# Substitutions in a nanobody designed against a biotin carboxyl carrier protein

The target is the biotin carboxyl carrier protein of acetyl-CoA carboxylase from Methanomassiliicoccales.

Target sequence: MKLRITVNGQEYEVVVEKNGGDYRVAIGDHVFKCIFKEDKVVVNGEAAPLTIEGDLEAGAKVTSGDNTMELKLQQVREIEHIALEESDEGGKAEGSSGAVLSPMPGKIMSVKVKVGDAVAANQVVCVLEAMKMENEVQTEVAGKVKEVKVKAGETVEGGQTLIVVEP

Starting nanobody, numbered sequentially rather than by an antibody scheme: DVQLQESGGGLVQAGGSLRLSCAASGSLLFFYYNGWWRQAPGKEREFVARISRGGSTLLADSVKGRFTISIDSAENTLALQMNRLKPEDTAVYYCFAYDSRLYWGQGTQVTVSS

Modelled complex:
């Protein structure tokens, strides 16, 4: 589902997909995992204390701490997806759950975590230089860093495991 | 998890063009990177291009200036426009999505004849 929403008159495009009891929300370069728990919104594992008055179609007022925003839904659009097929031969994932792979060959510029660190979903854990550009490497899984298999200055291949996070 | 399906491969003469497309079972915008790899017979897979959610592109030196990567969020498709094709571009082309793990399509054959 793709939404066009105004926040204080400024337009934003928001992609929302429900995944079981959770929601995934994309706004620009940012992805958020959102859940509703005990009348609260939890965003990427952190509580987001919000007060909401009204509704998005008529215009909603959202308050967070001292900040108040006016949100209004401008457009809703369905996104076409291909149907999932039950097949072990198509759409393979590489790496175990919690593995952080390199997306491409390159050089590790920095490693931002160490064994034992707690990490959030979507947190940047290292930076890879490829084709003279820096590429952020994030973990999709929140948890504890179990292994760090690389160090700054090291050359890596695409698909190489860099970091392992234990949920 | 996501399933990816490539299309648009085929046989083309050197100097010609092809447009590859990749359709997905979930929104491509939930991945940090989406892109293309290729594998020629008897060779290791080779990175071709990737695009970030914000639209930043990165192409391998071997294809820079000839290939263009794009994403159509309304159609939920990733595309690779390949111009001025060379016999060296002959390979199976794989779409990928990345969210710290790599997800692959089944590949589409591109053959460039001299």
């Amino acid at each position: 589902m793709k939404l066009r929403i105004t926040v204080n008159g400024q337009e934003y495009e928001v992609v929302v997909e429900k995944n079981g009891g959770d929601y995934r929300v994309a706004i620009g370069d940012h992805v958020f995992k959102c859940i509703f728990k005990e009348d609260k919104v939890v965003v990427n594992g952190e509580a987001a204390p919000l007060t909401i008055e009204g509704d998005l179609e008529a215009g909603a007022k959202v308050t967070s701490g001292d900040n108040t925003m006016e949100l209004k839904l401008q457009q809703v659009r369905e996104i076409e997806h291909i149907a999932l097929e039950e097949s072990d031969e198509g759409g393979k994932a590489e790496g175990s759950s919690g593995a952080v792979l390199s997306p491409m060959p390159g050089k590790i510029m920095s490693v931002k975590v160490k064994v034992g660190d707690a990490v959030a979903a979507n947190q940047v854990v290292c930076v890879l230089e490829a084709m003279k550009m820096e590429n952020e490497v994030q973990t999709e899984v929140a948890g504890k860093v179990k292994e760090v298999k690389v160090k700054a200055g090291e050359t890596v291949e695409g698909g190489q495991t860099l970091i392992v996070v234990e949920p | 998890d996501v399933q990816l399906q490539e299309s648009g491969g085929g046989l083309v003469q050197a100097g010609g063009s092809l447009r590859l497309s990749c359709a997905a079972s979930g929104s491509l915008l939930f991945f940090y990177y989406n892109g293309w790899w290729r594998q020629a017979p008897g060779k290791e897979r080779e990175f071709v291009a990737r695009i970030s959610r914000g639209g930043s592109t990165l192409l391998a030196d071997s294809v820079k200036g000839r290939f263009t990567i794009s994403i159509d969020s309304a159609e939920n498709t990733l595309a690779l426009q390949m111009n001025r094709l060379k016999p060296e571009d002959t390979a199976v082309y794989y779409c990928f999505a990345y969210d710290s793990r790599l997800y692959w399509g089944q590949g589409t054959q591109v053959t460039v004849s001299s």

All structures and binding outcomes here are computed predictions, not measurements.

Round 1. Substitution D99E, in the binder's CDR3, is predicted to match the starting design. D99 rests against target E140, a loop residue with the same negative charge. Glutamate reaches farther but keeps both the contact and the like-charge pairing, which may explain why little changes. Binder S100 gains hydrogen bonds to target E140 and the backbone of target A99, without net benefit. The starting sequence remains the working design.

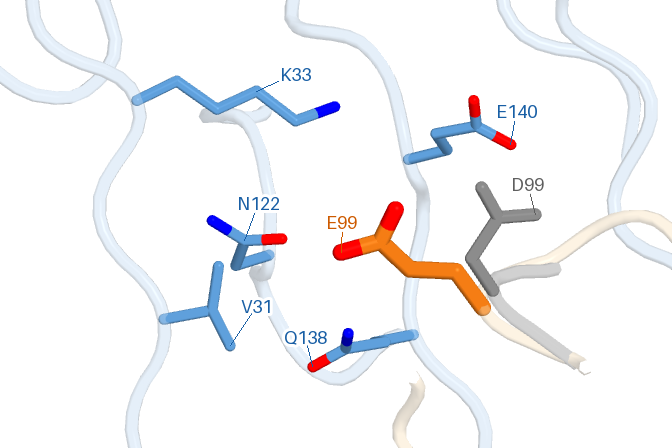
D99E near target Q138 and E140, with the old side chain in gray, the new one in orange and target residues in blue. In every panel, a dashed line is a polar contact in that particular model; the description keeps to bonds found in a majority of the models.

Round 2. The variant carrying F30L and Y98F is predicted to bind far worse. In CDR1, F30 lies across target strand residues including V15, E17, R24, V25, A26 and V31. In CDR3, Y98 contacts target L101 and P103 and hydrogen-bonds to the L101 backbone. Leucine offers less surface than an aromatic ring, and phenylalanine lacks tyrosine's hydroxyl. Either loss could matter, but the variant has no reliable pose to examine, and both substitutions are dropped.

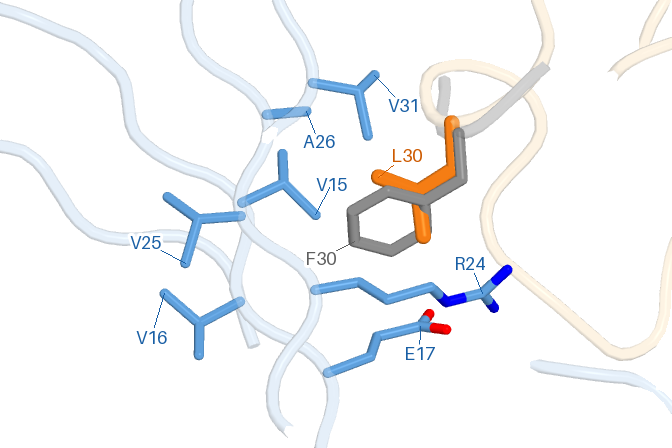
F30L, overlaid on the earlier design's pose, with target V15, E17, R24, A26 and V31.

Round 3. Relative to the working design, D99S with L102M makes the modelled interaction weaker. Serine removes the charge beside target E140 but only grazes that residue and Q138. In CDR3, M102 keeps the backbone hydrogen bond to target E94 while losing the leucine's packing against target L101. Farther away, binder A24 loses its backbone bond to target I82. These losses may outweigh new contacts made by binder S100 and R101, and neither substitution is kept.

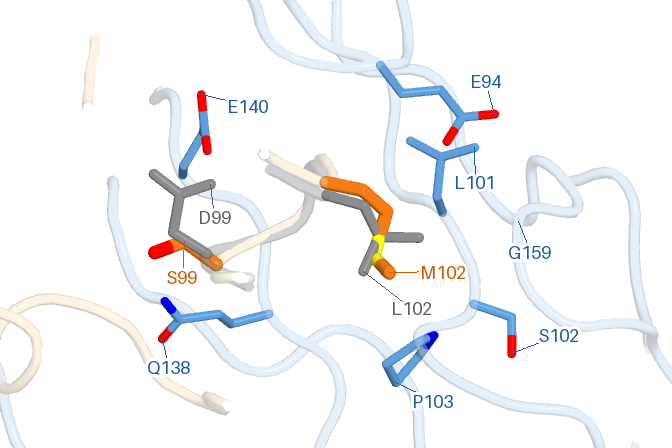
L102M and D99S with target E94, L101, Q138 and E140.

Round 4. In the computational screen, Y32F with S100K is predicted to weaken binding greatly. Y32, in CDR1, contacts target N122 and Q138 and hydrogen-bonds to N122 and the T139 backbone. S100 sits against target V100 and T139 and bonds to the backbones of target L101 and E140. Phenylalanine removes a hydroxyl, and lysine may be too long for the serine's site despite the nearby negative charge. No dependable pose emerges, the two effects cannot be separated, and the pair is discarded.

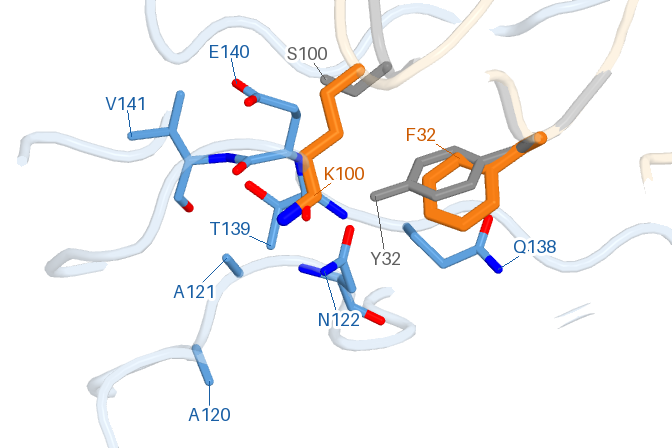
S100K and Y32F, overlaid on the earlier design's pose, with target N122, Q138, T139 and E140.

Round 5. When G26R and L58F are introduced, predicted binding is sharply weakened. G26, in CDR1, only skims target E17 and H81, while L58, in CDR2, packs against the nonpolar target residues A130, M131 and M133. Both replacements add bulk, and arginine also removes glycine's backbone freedom. Crowding at either site is plausible, but the variant cannot be placed on the target with confidence. The working design is unchanged.

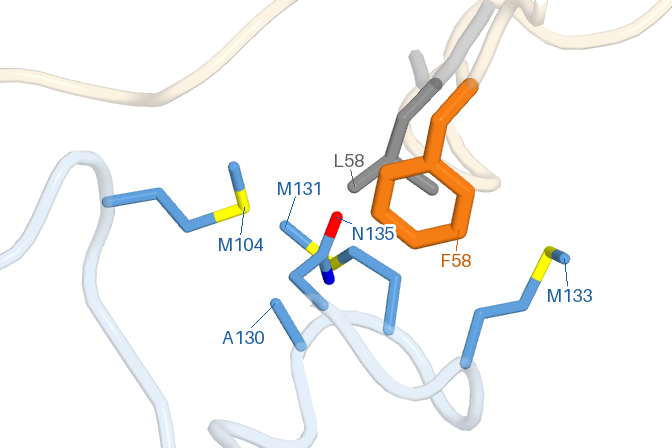
L58F with target M104, A130, M131, M133 and N135.

Round 6. The CDR2 substitution R50K is predicted to underperform the working design by a wide margin. R50 lies against target M104 and hydrogen-bonds to N135 on a target strand. Lysine keeps the positive charge, yet the variant yields no convincing pose. Because this is the only change, it suggests that the site depends on arginine's reach and its flat, hydrogen-bonding guanidinium group more than on charge alone. R50 stays.

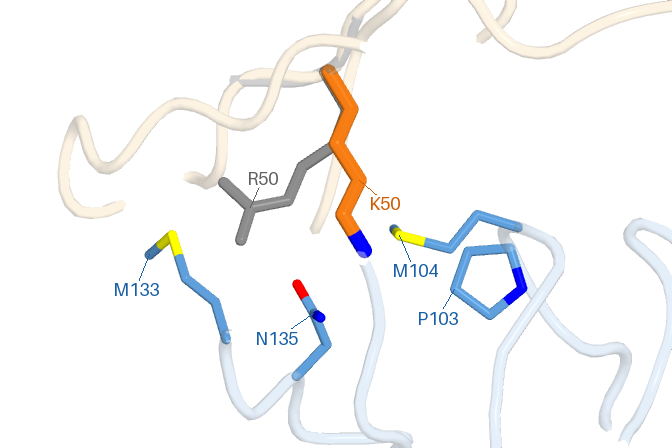
R50K, overlaid on the earlier design's pose, with target P103, M104, M133 and N135.

Round 7. The variant with G26S and Y32L is predicted to bind the target better. S26 remains at the margin, lightly touching target E17, H81 and now R24. L32 keeps the packing against target Q138 but gives up the tyrosine's hydrogen bonds to N122 and T139, so those bonds appear dispensable. Binder S100 gains contact with target E140. The contacts do not clearly explain the improvement, and neither substitution can be credited alone. Both enter the working design.

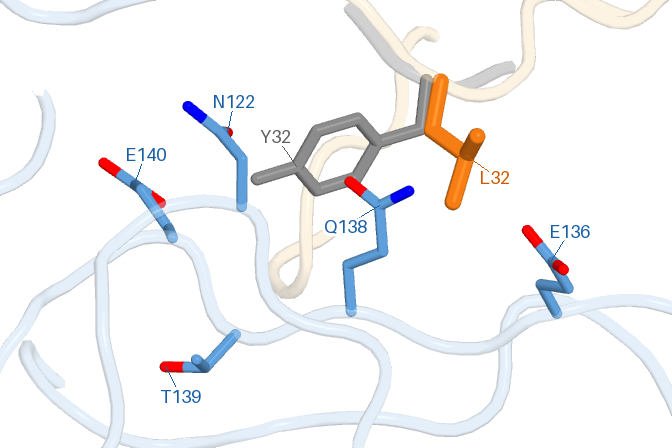
Y32L with target N122, E136, Q138, T139 and E140.

Round 8. Compared with the new working design, G54R with D99E makes the modelled interaction neither stronger nor weaker. In CDR2, R54 turns a glancing contact with target loop residue D29 into packing and a salt bridge. E99 forms salt bridges with target R24 and K33 but remains close to the like charge of E140. The added ion pairs bring no net gain, perhaps because burying charged groups costs about as much as pairing them returns. Neither substitution is carried forward.

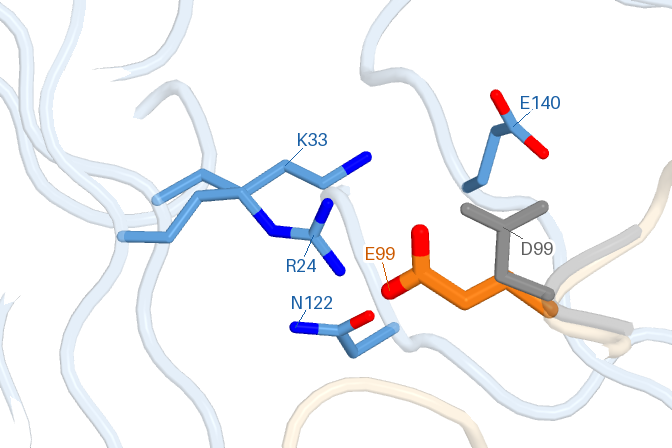
D99E with target R24, K33, N122 and E140.

Round 9. In the screen, the CDR1 substitution Y33W is predicted to weaken binding substantially. Y33 packs against target P103 and hydrogen-bonds to the backbone of target E136. Tryptophan extends the packing to target M104 and N135 but loses that bond. Binder framework residue R45 also loses its bond to the backbone of target G158. The tyrosine's size and well-placed hydroxyl therefore seem to be worth more than extra ring surface, and Y33 is retained.

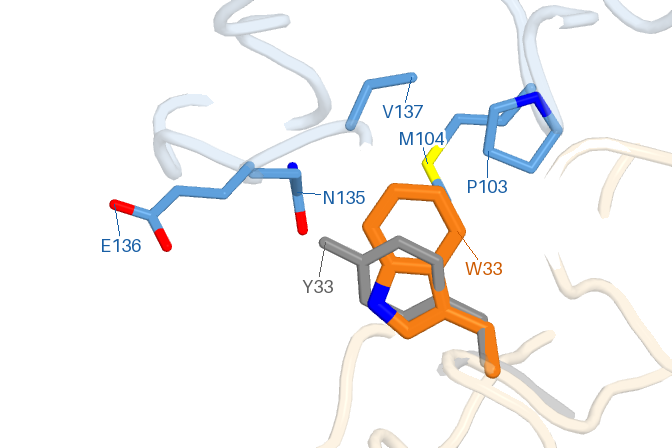
Y33W with target P103, M104, N135 and E136.

Round 10. When D99S and L102F are introduced, predicted binding is essentially unchanged. S99 again sheds the charge and most of its contact with target E140. F102 keeps the backbone bond to target E94 and packs against target L101 and P103. Elsewhere, some contacts are gained, but binder R45 and W104 lose bonds to the backbones of target G158 and K92. Phenylalanine may suit this nonpolar spot better than the methionine of round 3, although the two backgrounds differ. The working design stays as it is.

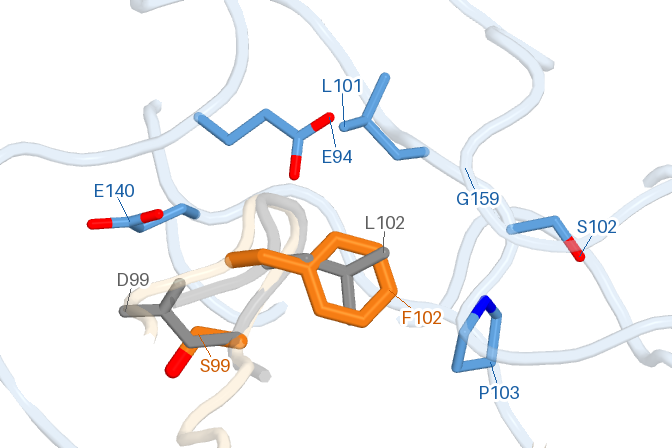
L102F and D99S with target E94, L101, P103 and E140.

Round 11. Substitution L29V, in CDR1, is predicted to outperform the working design. L29 makes only marginal contact with target V15, A26 and V31, whereas the shorter valine packs against the strand residues V15 and A26. Nearby, binder S27 gains hydrogen bonds to target E17 and H81, and in CDR3, R101 gains contact with target S97. A compact, branched side chain plausibly lets CDR1 settle closer to the target's strands. L29V joins the working design.

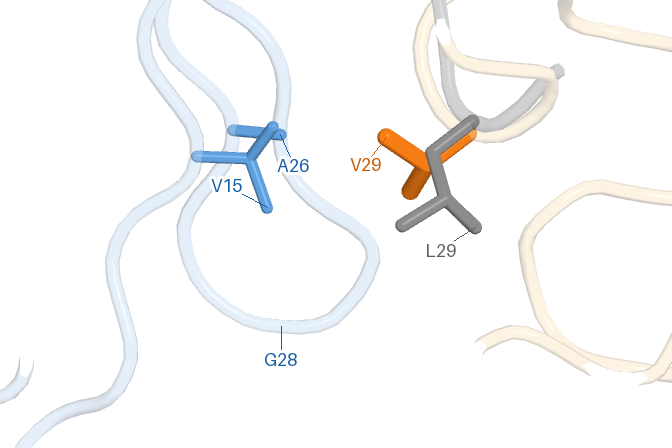
L29V with target V15, A26 and G28.

Round 12. The variant combining S26N and D99K is predicted to bind worse. N26 loses the serine's light contacts with target E17 and R24, and neighboring binder S25 loses its backbone hydrogen bond to target H81. K99 still touches target E140 but forms no salt bridge with it, and now sits near the positive target R24. Reversing the charge thus appears to exchange one repulsion for another. Either substitution could account for the decline, and both are dropped.

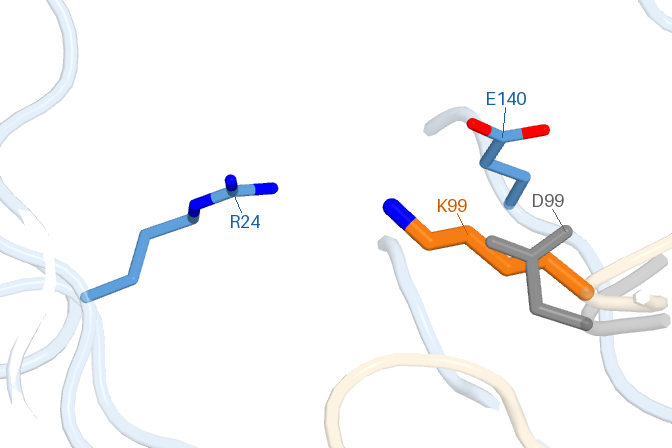
D99K with target R24 and E140.

Round 13. Relative to the working design, L58I with L102E makes the modelled interaction much weaker. L58 packs against target M104, A130, M131 and M133, and isoleucine's different branching may fit that patch poorly. L102 bonds through its backbone to target E94, so glutamate here could bring two negative charges together beside a nonpolar surface. Without a trustworthy pose, both explanations remain conjecture. The two leucines stay.

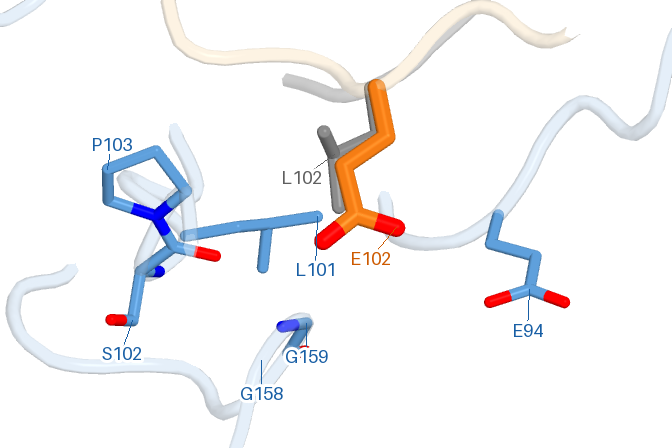
L102E with target E94, L101, P103 and G158.

Round 14. In the screen, R53Y with S100D is predicted to weaken binding severely. R53, in CDR2, lies against target D29 and V31, and tyrosine removes a positive charge beside that aspartate. S100 fits against target V100, T139 and E140, where aspartate would add a negative charge next to the glutamate. The variant has no reliable pose and is discarded. Positive and negative replacements for S100 have now both fared badly, though each came with a second substitution.

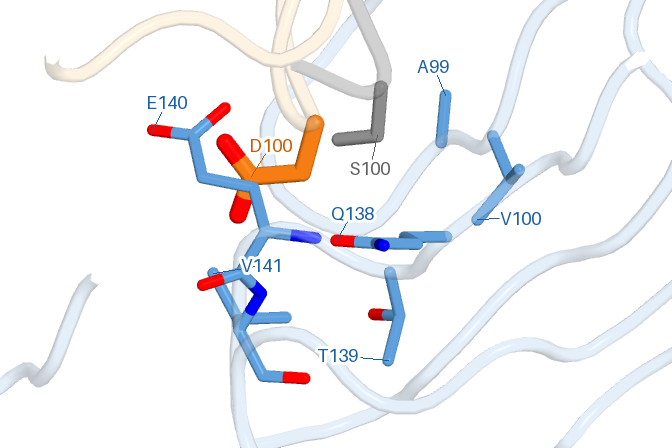
S100D, overlaid on the earlier design's pose, with target V100, Q138, T139 and E140.

Round 15. When F31Y and L32Y are introduced into CDR1, predicted binding is greatly weakened. F31 only brushes target R24, and L32 packs against target Q138. The pair adds a hydroxyl at position 31 and restores the original tyrosine at 32, and no credible pose results. Since the starting design accommodates Y32, the cause may be F31Y or the combination in an already altered loop, but the earlier contacts do not settle this. Neither is kept.

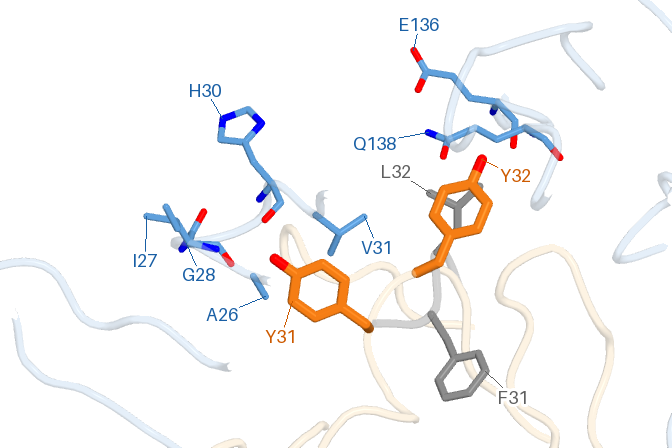
L32Y and F31Y, overlaid on the earlier design's pose, with target A26, V31, E136 and Q138.

The best design overall is the one from round 11, carrying G26S, L29V and Y32L, all in CDR1. It is predicted to bind far better than the starting design, and its modelled interface is moderately confident.

Final sequence: DVQLQESGGGLVQAGGSLRLSCAASSSLVFFLYNGWWRQAPGKEREFVARISRGGSTLLADSVKGRFTISIDSAENTLALQMNRLKPEDTAVYYCFAYDSRLYWGQGTQVTVSS

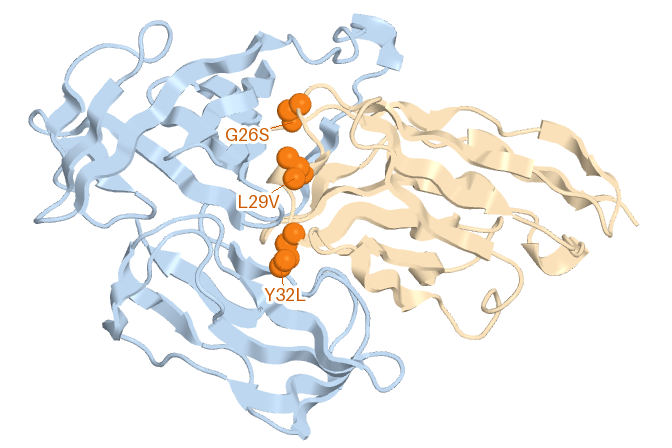
The final complex, with the target in pale blue, the binder in pale orange and side chains that differ from the start as orange spheres.

Against this target, the predictions favor close fit over added bulk or charge. The clearest preferences, each from a single substitution, are valine over leucine at binder position 29 against target V15 and A26, tyrosine over tryptophan at 33 for the bond to the target E136 backbone, and arginine over lysine at 50 against target M104 and N135.

Paired substitutions give more tentative support for serine at 26, leucine at 32, aromatic F30 across the target's strands, and unchanged F31 and R53. They also favor L58 on the target's methionine-rich patch, Y98 beside target L101 and P103, a small uncharged residue at 100, and leucine or phenylalanine at 102. The best model holds backbone hydrogen bonds from binder A24, S100, L102 and W104 to target I82, L101, E94 and K92, respectively, and these seem worth preserving. The predictions discourage bulk at 26, reshaping 58, charge at 100 and an acidic residue at 102, and show no net benefit from new salt bridges at 54 and 99.